Mutating an antibody Fv against a NUMOD4 domain-containing protein

The target is a NUMOD4 domain-containing protein: MEVEEELPEWEAVEEPYKYGEYTLYTKEVTLRGGRKQRIYFFSKKKQENAKPCPLPSGYEVLVNEKTGLPFLKKK

The starting Fv, with its heavy and light chains each numbered sequentially: VH: EVQLVESGGGLVQPGGSLRLSCAASGFDLDERYTHWVRQAPGKGLEWVASIRPDRGKTSYADSVKGRFTISADTSKNTAYLQMNSLRAEDTAVYYCARIKYDDDSSGRATYGLHYWGQGTLVTVSS VL: DIQMTQSPSSLSASVGDRVTITCRASQSVSIFLAWYQQKPGKAPKLLIYSTSSLQSGVPSRFSGSRSGTDFTLTISSLQPEDFATYYCQQARSLPFTFGQGTKVEIK

Predicted structure:
């Protein structure tokens, strides 16, 4: 079994982003009017209706100082 | 039947802006990479940018970084290339392209750009 | 970034000739090397992917091979419709990079 069946680098699986016990998730939601939008959110609990995901390009991680909760903000 | 159709090309002055569209049919853009490749008149091919919408992954060639922004509207199954601060050297035919995925359950793909649009010409001139 | 050095820049050959075009990658691209044919005014057409896999509908006179970081496209018997420019492209890493192209002219 020789390894000529690797994925190209840009297709490689990336580990989900984590902040402490939080994992970053993503899902596509349907907005009012039927438009679809991709959202990102942190959760300590496993999410069955969203996928764990790596940190998306063009976002930074901030932390709510009062609650300690992480969130994403576009740069 | 997979199709890609570019639009939005035209004549623009240096320093100007233009937005290109890549309308896709026959597949869903959300979980796939879409690539922009350009070709200056009489020259070779140059990769410009790529997006995978579901992961929020974008990548840019150094020659366009900071000036171009790739995005997608998955409800319209369309990718966009916003081009700002245009220069004469950005003059090219712009293609959108993607690889062919044979079967999601198998995971096999054709790692070469099989699908191309017809191209849209951008001319940056005084 | 991975540089692709393609040669020759152009060639002229007769119908029936065996034609070879080479590309060298500046570092390993594994098997992720594609070949394209482009005719004037048209988008590139994928001929070969993954070094040697022939894309569906491409004539069997086209073939690809590899020795390390050196890749070769061969046209075993040149036909009049093979007048075109040919490009190699590594598909291992972003940025995708292309060879400079080889213009094939039929005598």
């Amino acid at each position: 079994m020789e390894v000529e069946e690797e994925l190209p680098e840009w297709e490689a699986v990336e580990e989900p982003y984590k902040y402490g016990e939080y994992t970053l998730y993503t899902k596509e939601v349907t907005l009012r009017g039927g438009r679809k939008q991709r959202i990102y959110f942190f959760s300590k609990k496993k999410q069955e209706n969203a996928k764990p995901c790596p940190l998306p390009s063009g976002y930074e991680v901030l932390v709510n100082e009062k609650t300690g909760l992480p969130f994403l903000k576009k740069k | 039947e997979v199709q890609l159709v570019e639009s939005g090309g035209g004549l623009v002055q240096p320093g100007g802006s233009l937005r290109l569209s890549c309308a896709a049919s026959g597949f869903d853009l959300d979980e796939r990479y879409t690539h922009w490749v350009r070709q200056a008149p009489g020259k070779g091919l140059e990769w410009v940018a790529s997006i995978r919408p579901d992961r929020g992954k974008t990548s840019y060639a150094d020659s366009v970084k900071g000036r171009f922004t790739i995005s997608a509207d998955t409800s319209k199954n369309t990718a966009y290339l916003q081009m700002n601060s245009l220069r004469a050297e950005d003059t090219a035919v712009y293609y959108c392209a993607r690889i062919k995925y044979d079967d999601d359950s198998s995971g096999r793909a054709t790692y070469g750009l099989h699908y191309w649009g017809q191209g849209t010409l951008v001319t940056v001139s005084s | 970034d991975i540089q692709m050095t393609q040669s020759p820049s152009s060639l002229s050959a007769s119908v029936g000739d065996r034609v070879t075009i080479t590309c060298r990658a500046s570092q390993s691209v594994s098997i992720f090397l594609a070949w394209y044919q482009q005719k004037p005014g048209k988008a590139p057409k994928l001929l070969i992917y993954s070094t040697s896999s022939l894309q569906s509908g491409v004539p069997s006179r086209f073939s690809g091979s590899r020795s390390g970081t050196d890749f070769t496209l061969t046209i075993s018997s040149l036909q009049p419709e093979d007048f075109a420019t040919y490009y190699c492209q590594q598909a291992r890493s972003l940025p995708f990079t292309f060879g400079q192209g080889t213009k094939v002219e039929i005598k």

Every structure and binding effect here is computed, not measured.

Heavy Gly56 hydrogen-bonds through its backbone to target Tyr40 and Ser57, as light Ala91 does to target Trp10, while heavy Tyr111 rests against target Pro8, Trp10 and Glu11. Do heavy Gly56 to Leu, heavy Tyr111 to Phe and light Ala91 to Gly improve complementarity? No, predicted binding worsens, and the starting design remains the incumbent, the design each step builds on. No reliable bound structure emerges, but leucine may crowd a spot where glycine lets the backbone approach closely.

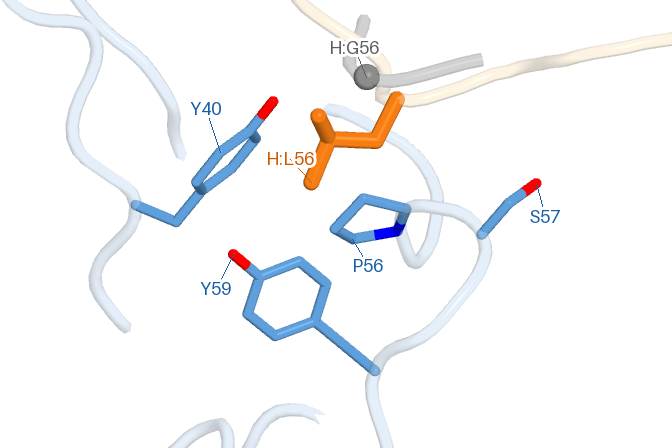
Heavy Gly56 to Leu near target Tyr40, Pro56 and Ser57, with the old residue gray, the new one orange and the target blue. Throughout, dashed lines are the polar contacts of just the one model drawn; the text follows the consensus of the predictions, so the two can differ.

Heavy Tyr33 and light Phe96 lie against target Trp10, with the tyrosine also hydrogen-bonding to its backbone, and the backbone of heavy Thr58 bonds to target Ser57. Are heavy Tyr33 to Leu, heavy Thr58 to Tyr and light Phe96 to Leu a good idea or a bad one? A bad one; modelled binding drops. The new contacts are uncertain, though losing two aromatic neighbors could loosen the fit around the tryptophan.

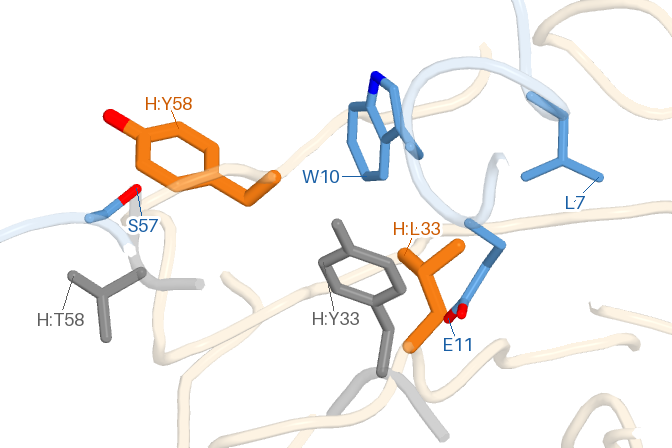
Heavy Tyr33 to Leu and Thr58 to Tyr, with target Trp10 and Ser57.

Heavy Asp54 grazes target Thr26, Arg38 and Tyr40, heavy Tyr101 hydrogen-bonds to target Glu11, and heavy Arg108 forms a salt bridge with target Glu5. Is it neutral to mutate heavy Asp54 to Asn, Tyr101 to Arg and Arg108 to Lys? No, it is predicted to be detrimental. Without a dependable pose, the cause stays open.

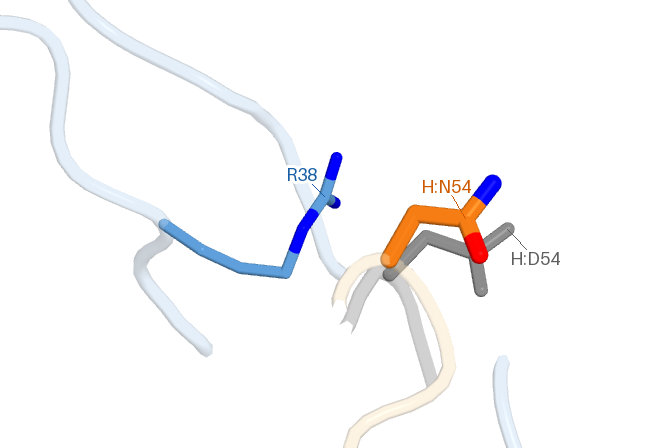
Heavy Asp54 to Asn near target Arg38, overlaid on the incumbent's pose.

Heavy Ile99 contacts target Trp10, and light Phe32 covers target Glu6, Leu7 and Pro8. After heavy Ile99 to Leu and light Phe32 to Tyr, does binding go down? Yes, computed binding falls, and the pose is unresolved. Both mutations are conservative, but even moving a methyl branch might disturb packing against a tryptophan.

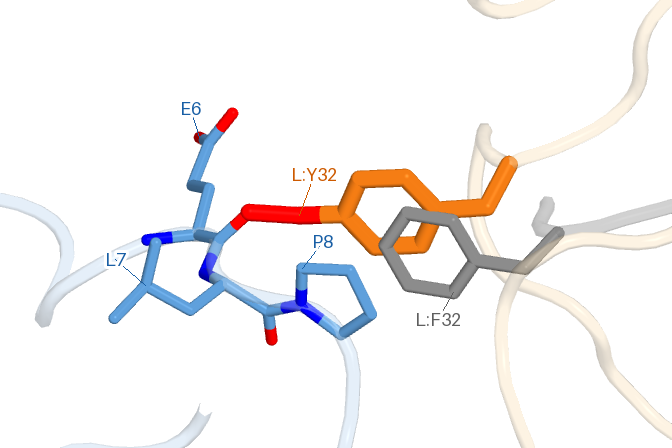
Light Phe32 to Tyr beside target Glu6, Leu7 and Pro8.

Does the fit improve with heavy Tyr33 to Phe, beside target Trp10, and light Phe32 to Met, over target Glu6 to Pro8? No, predicted binding worsens. The model gives no clear placement, but phenylalanine lacks the hydrogen-bonding hydroxyl and methionine lacks a flat ring, and either loss could matter.

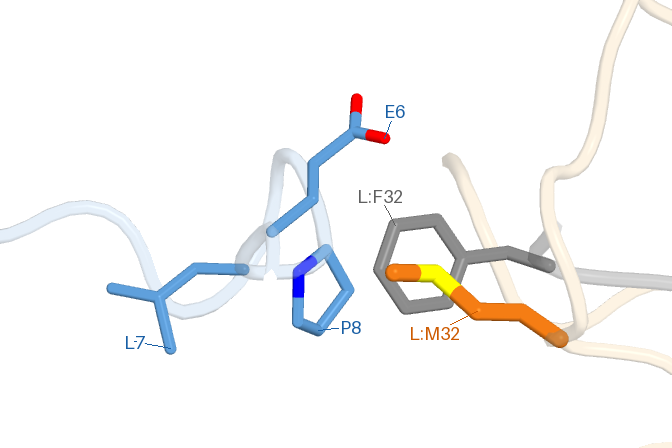
Light Phe32 to Met beside target Glu6, Leu7 and Pro8.

Light Ser93 hydrogen-bonds to target Glu9, while light Leu94 and Phe96 flank target Trp10. Light Ser93 to Arg, Leu94 to Met and Phe96 to Ile: good idea or bad? Bad; expected affinity drops, with no settled pose. Reshaping two neighbors of the tryptophan may cost more than a positive charge near the glutamate can repay.

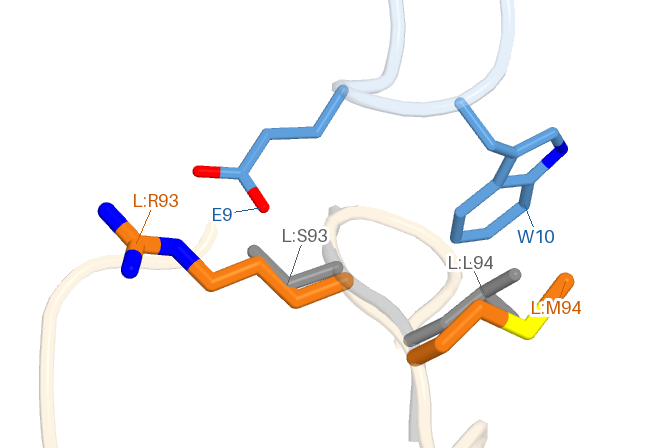
Light Ser93 to Arg and Leu94 to Met, with target Glu9 and Trp10.

Heavy Tyr33, light Phe32 and light Ser93 together hold the target from Glu6 to Trp10. Are heavy Tyr33 to Asp, light Phe32 to Leu and light Ser93 to Lys neutral? No, they harm modelled binding. The geometry is unclear, but two rings are gone, and aspartate probably suits this acidic stretch poorly.

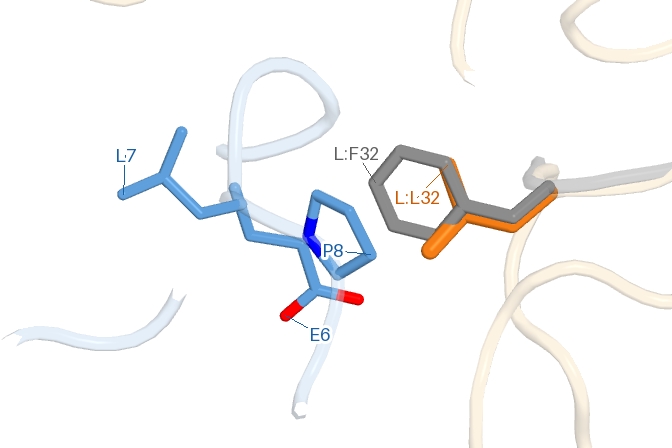
Light Phe32 to Leu near target Glu6, Leu7 and Pro8, overlaid on the incumbent's pose.

Heavy Gly56 meets target Tyr40 and Ser57, heavy Tyr101 meets target Glu11, and light Phe96 meets target Trp10. Does binding fall after heavy Gly56 to Leu, heavy Tyr101 to Val and light Phe96 to Gly? Yes, it is predicted to fall. No trustworthy structure shows why, though the leucine could crowd the target and the new glycine could leave a cavity.

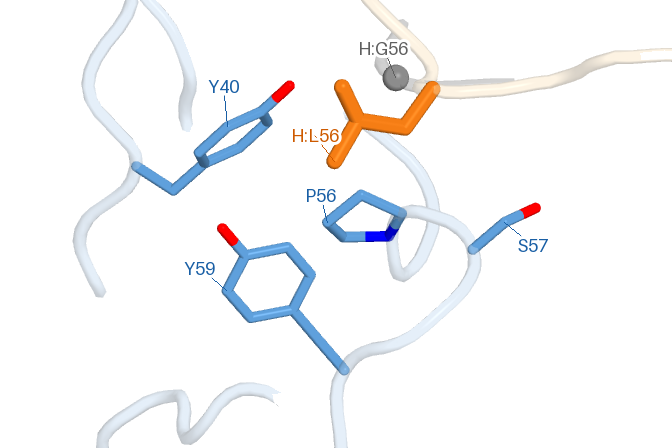
Heavy Gly56 to Leu among target Tyr40, Pro56, Ser57 and Tyr59.

Heavy Arg52 brushes target Glu11, heavy Asp54 brushes target Thr26, Arg38 and Tyr40, and light Arg92 bonds backbone to backbone with target Glu9. Do heavy Arg52 to Val, heavy Asp54 to Asn and light Arg92 to Pro improve complementarity? No, computed binding worsens, leaving the pose in doubt. Proline restricts the backbone and has no amide hydrogen, so it might upset that pairing.

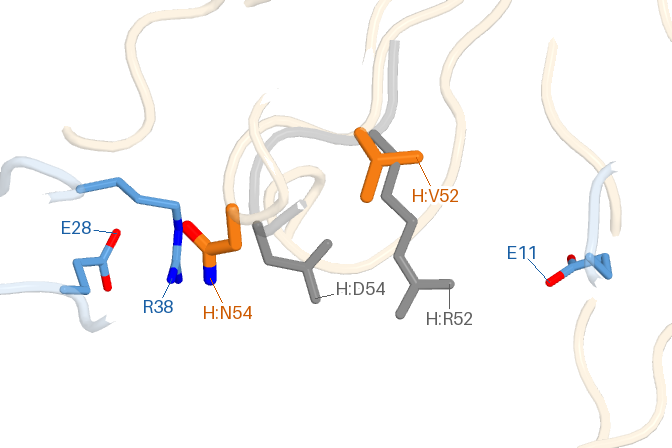
Heavy Asp54 to Asn and Arg52 to Val near target Glu11, Glu28 and Arg38, overlaid on the incumbent's pose.

Heavy Asp54 and Gly56 both adjoin target Tyr40, and light Phe96 supports target Trp10. Is it a good idea to combine heavy Asp54 to Glu, heavy Gly56 to Pro and light Phe96 to Glu? No; predicted binding drops, and no convincing complex forms. Proline may distort the loop, and a charge is probably costly against the tryptophan ring.

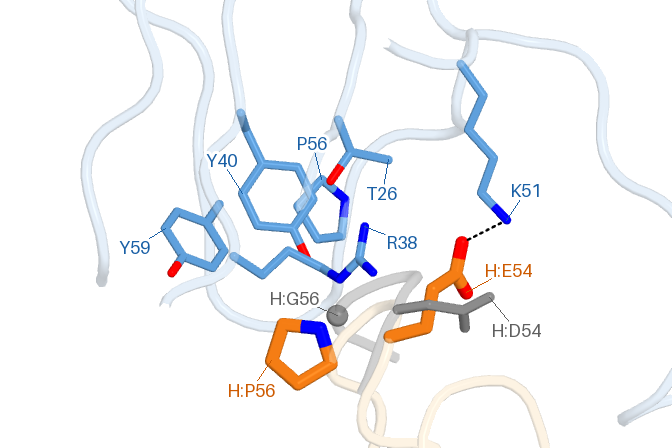
Heavy Asp54 to Glu and Gly56 to Pro, with target Arg38, Tyr40 and Lys51.

Heavy Gly56 bonds to target Tyr40 and Ser57, light Ser30 hydrogen-bonds to target Glu6, and light Ile31 has no lasting contact. Are heavy Gly56 to Tyr, light Ser30 to Ala and light Ile31 to Leu neutral? No, modelled binding suffers. The contacts cannot be read reliably, but added bulk at the glycine and the missing serine hydroxyl are both plausible causes.

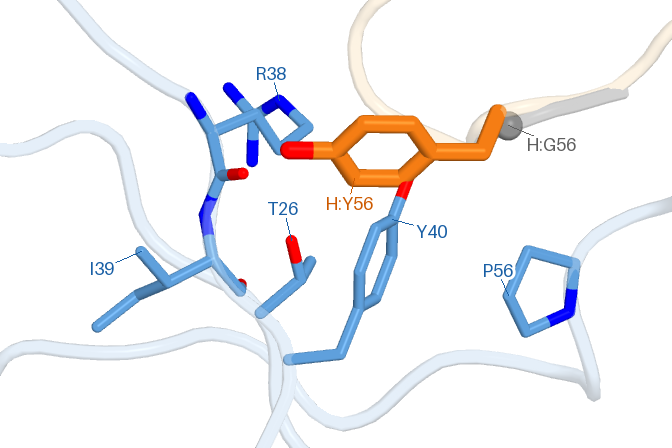
Heavy Gly56 to Tyr near target Arg38, Tyr40 and Pro56, overlaid on the incumbent's pose.

Back along target Glu6 to Trp10, does binding go down with heavy Tyr33 to Leu, light Phe32 to Pro and light Ser93 to Lys? Yes, expected binding declines. The placement is doubtful, but as in the earlier step at these positions, lost aromatic surface and hydrogen bonds may be responsible.

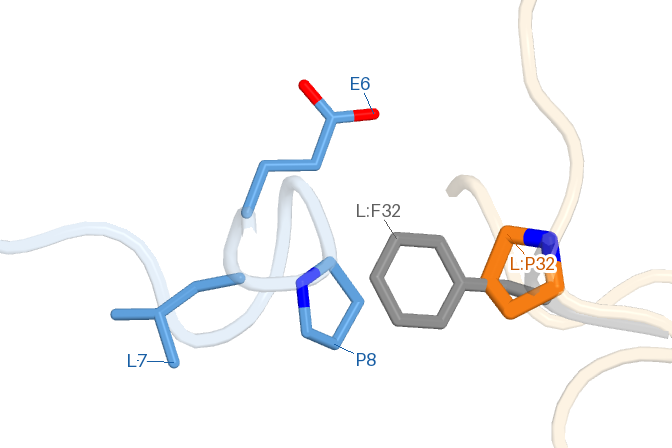
Light Phe32 to Pro near target Glu6, Leu7 and Pro8, overlaid on the incumbent's pose.

Heavy Tyr33 and Tyr101 hydrogen-bond to target Trp10 and Glu11 respectively, while heavy Asp54 skims target Arg38 and its neighbors. Do heavy Tyr33 to Asp, Asp54 to Ala and Tyr101 to Arg improve the fit? No, predicted binding worsens, without a firm pose. Any attraction between the new arginine and the glutamate apparently fails to offset the other effects.

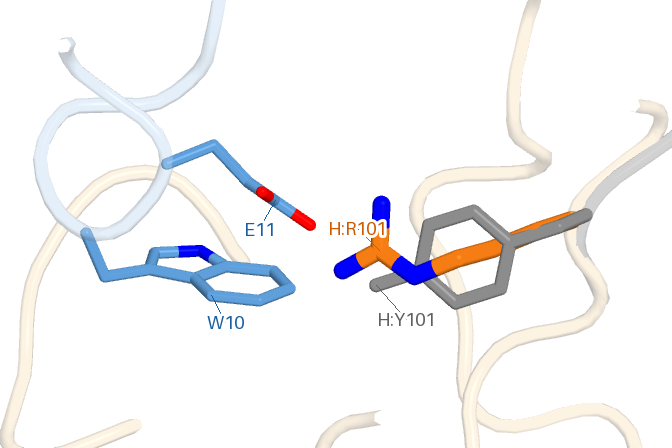
Heavy Tyr101 to Arg near target Trp10 and Glu11, overlaid on the incumbent's pose.

Heavy Asp30 forms a salt bridge with target Arg38 but sits near the like charge of target Glu28, and heavy Ile99 touches target Trp10. Heavy Asp30 to Thr and Ile99 to Lys: good idea or bad? Bad; computed affinity drops. The structure is uncertain, but giving up a salt bridge and putting a charge into a hydrophobic contact could each hurt.

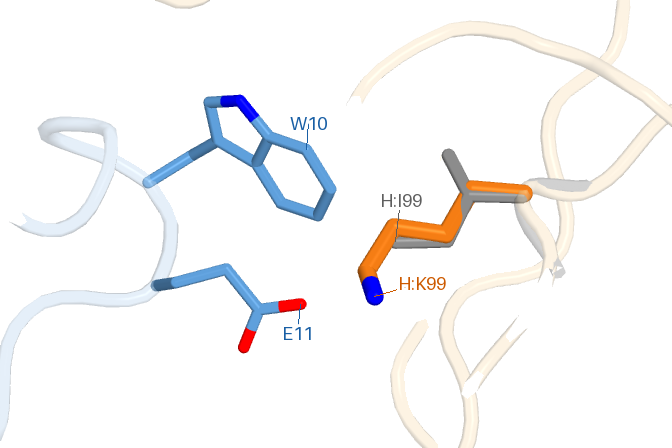
Heavy Ile99 to Lys near target Trp10 and Glu11, overlaid on the incumbent's pose.

Heavy Arg55 grazes target Ala12, Tyr40 and Pro56, light Phe32 covers target Glu6 to Pro8, and light Arg92 pairs with the backbone of target Glu9. Are heavy Arg55 to Tyr, light Phe32 to Tyr and light Arg92 to Lys neutral? No, they are predicted to be strongly beneficial, and all three pass into the new incumbent.

Heavy Tyr55 lies against target Lys51, Cys53 and Pro54. Light Tyr32 still covers target Leu7 and Pro8 and hydrogen-bonds to the backbone of target Glu6, while light Lys92 keeps the backbone pairing. Elsewhere, heavy His35 reaches target Trp10 and the backbone of heavy Asp54 bonds to target Tyr40, although light Ser30 and Ser93 lose their hydrogen bonds and heavy Arg52 nears the like charge of target Lys51. Seating a ring on a little-used patch plausibly helps, but no mutation is tested alone. Since light Tyr32 is accepted here, its earlier setback may have come from heavy Ile99 to Leu.

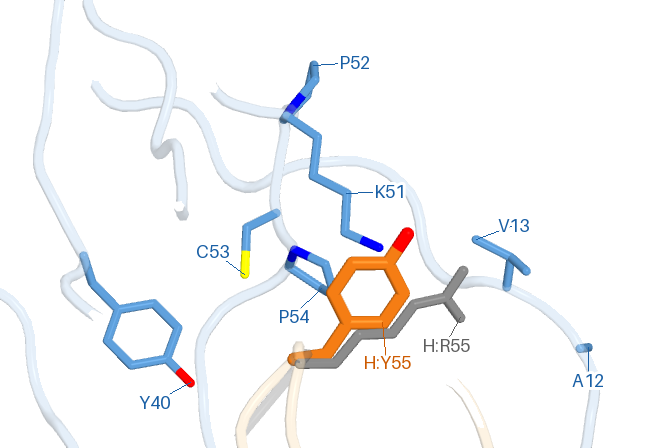
Heavy Arg55 to Tyr, with target Val13, Lys51, Cys53 and Pro54.

Heavy Tyr111 rests on target Pro8, Trp10 and Glu11, while light Tyr32 and Lys92 bond to the target backbone at Glu6 and Glu9. After heavy Tyr111 to Phe, light Tyr32 to His and light Lys92 to Leu, does binding go down? No, modelled binding stays about level, and the incumbent is kept. Heavy Phe111 contacts target Leu7, Pro8 and Glu11, light His32 covers target Glu6 to Pro8 without the hydrogen bond, and light Leu92 keeps its backbone bond while leaning on target Glu9. Preserving the rings and the backbone pairing seems to be enough.

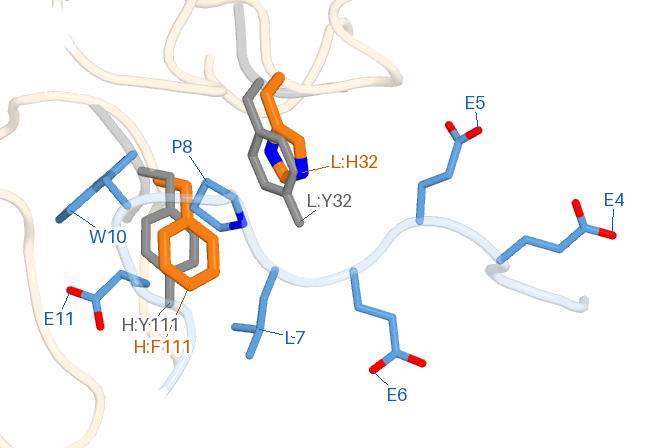
Heavy Tyr111 to Phe and light Tyr32 to His, with target Glu6, Leu7, Pro8 and Glu11.

Heavy Tyr101 touches and hydrogen-bonds to target Glu11, while light Ala91 and Leu94 hold target Trp10 by backbone and side chain respectively. Do heavy Tyr101 to Gln, light Ala91 to Gln and light Leu94 to Ala improve complementarity? No, predicted binding worsens sharply, so the incumbent stands. Heavy Gln101 finds no stable partner, and light Gln91 and Ala94 merely brush target Pro8 and Glu9. Losing both holds on the tryptophan likely outweighs a new salt bridge from light Lys92 to target Glu6.

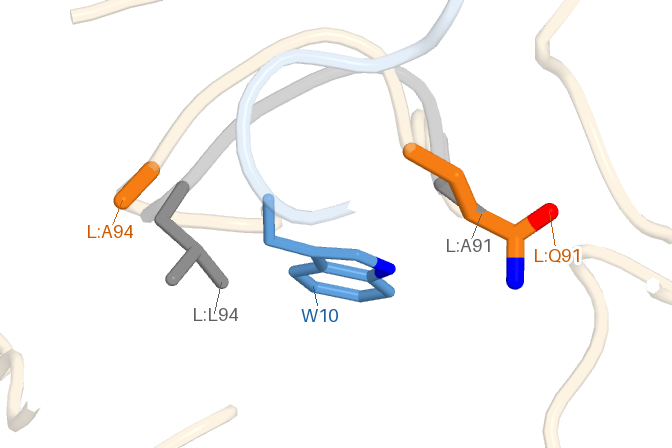
Light Ala91 to Gln and Leu94 to Ala around target Trp10.

Heavy Tyr101 still engages target Glu11, and light Ile31 just reaches target Glu4. Heavy Tyr101 to Val and light Ile31 to Lys: good idea or bad? Good; expected affinity rises, and both are kept. Neither new side chain makes a lasting target contact, but heavy Arg32 gains a salt bridge with target Glu11. The smaller valine may make room for that arginine, and lysine may suit the acidic surroundings, though their contributions cannot be separated.

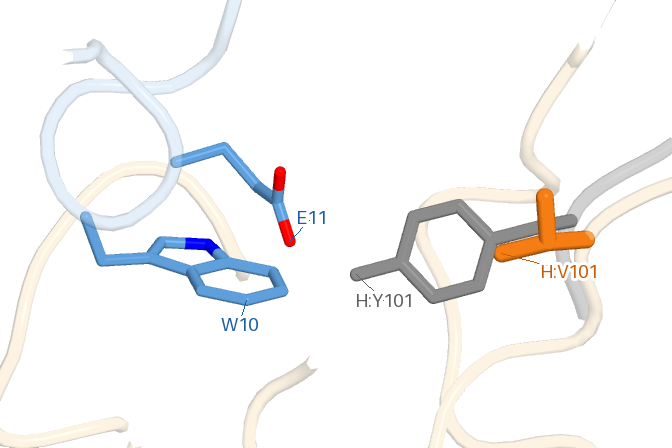
Heavy Tyr101 to Val near target Trp10 and Glu11.

The best design, predicted to bind far better than the start, carries heavy Arg55 to Tyr and Tyr101 to Val with light Ile31 to Lys, Phe32 to Tyr and Arg92 to Lys: VH: EVQLVESGGGLVQPGGSLRLSCAASGFDLDERYTHWVRQAPGKGLEWVASIRPDYGKTSYADSVKGRFTISADTSKNTAYLQMNSLRAEDTAVYYCARIKVDDDSSGRATYGLHYWGQGTLVTVSS VL: DIQMTQSPSSLSASVGDRVTITCRASQSVSKYLAWYQQKPGKAPKLLIYSTSSLQSGVPSRFSGSRSGTDFTLTISSLQPEDFATYYCQQAKSLPFTFGQGTKVEIK

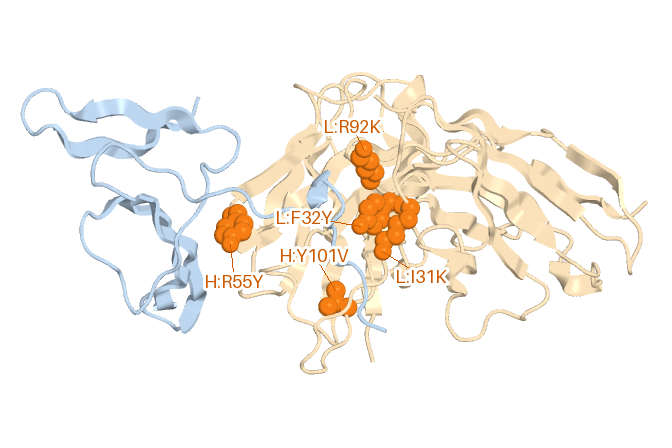
The whole final complex, with the target pale blue, the binder pale orange and the mutated side chains as orange spheres.

The predictions favor a snug aromatic and hydrophobic pocket for target Trp10, built from heavy Tyr33, His35 and Ile99 and light Leu94 and Phe96, with a backbone bond from light Ala91. They favor rings at light 32 and heavy 111 over target Pro8, where the hydroxyls appear optional, and tyrosine at heavy 55 against target Val13, Lys51, Cys53 and Pro54. Light 92 works through its backbone and accepts lysine or leucine. Around this core, heavy Asp30, Glu31, Arg32 and Lys57 pair with target Arg38, Lys51, Glu11 and Glu14 respectively, and heavy 101 need not touch the target.

Because the mutations come in groups, the warnings are inferences: avoid shrinking, reshaping or charging the tryptophan pocket, replacing heavy Gly56 with anything bulky, and putting proline where the binder's backbone bonds to the target.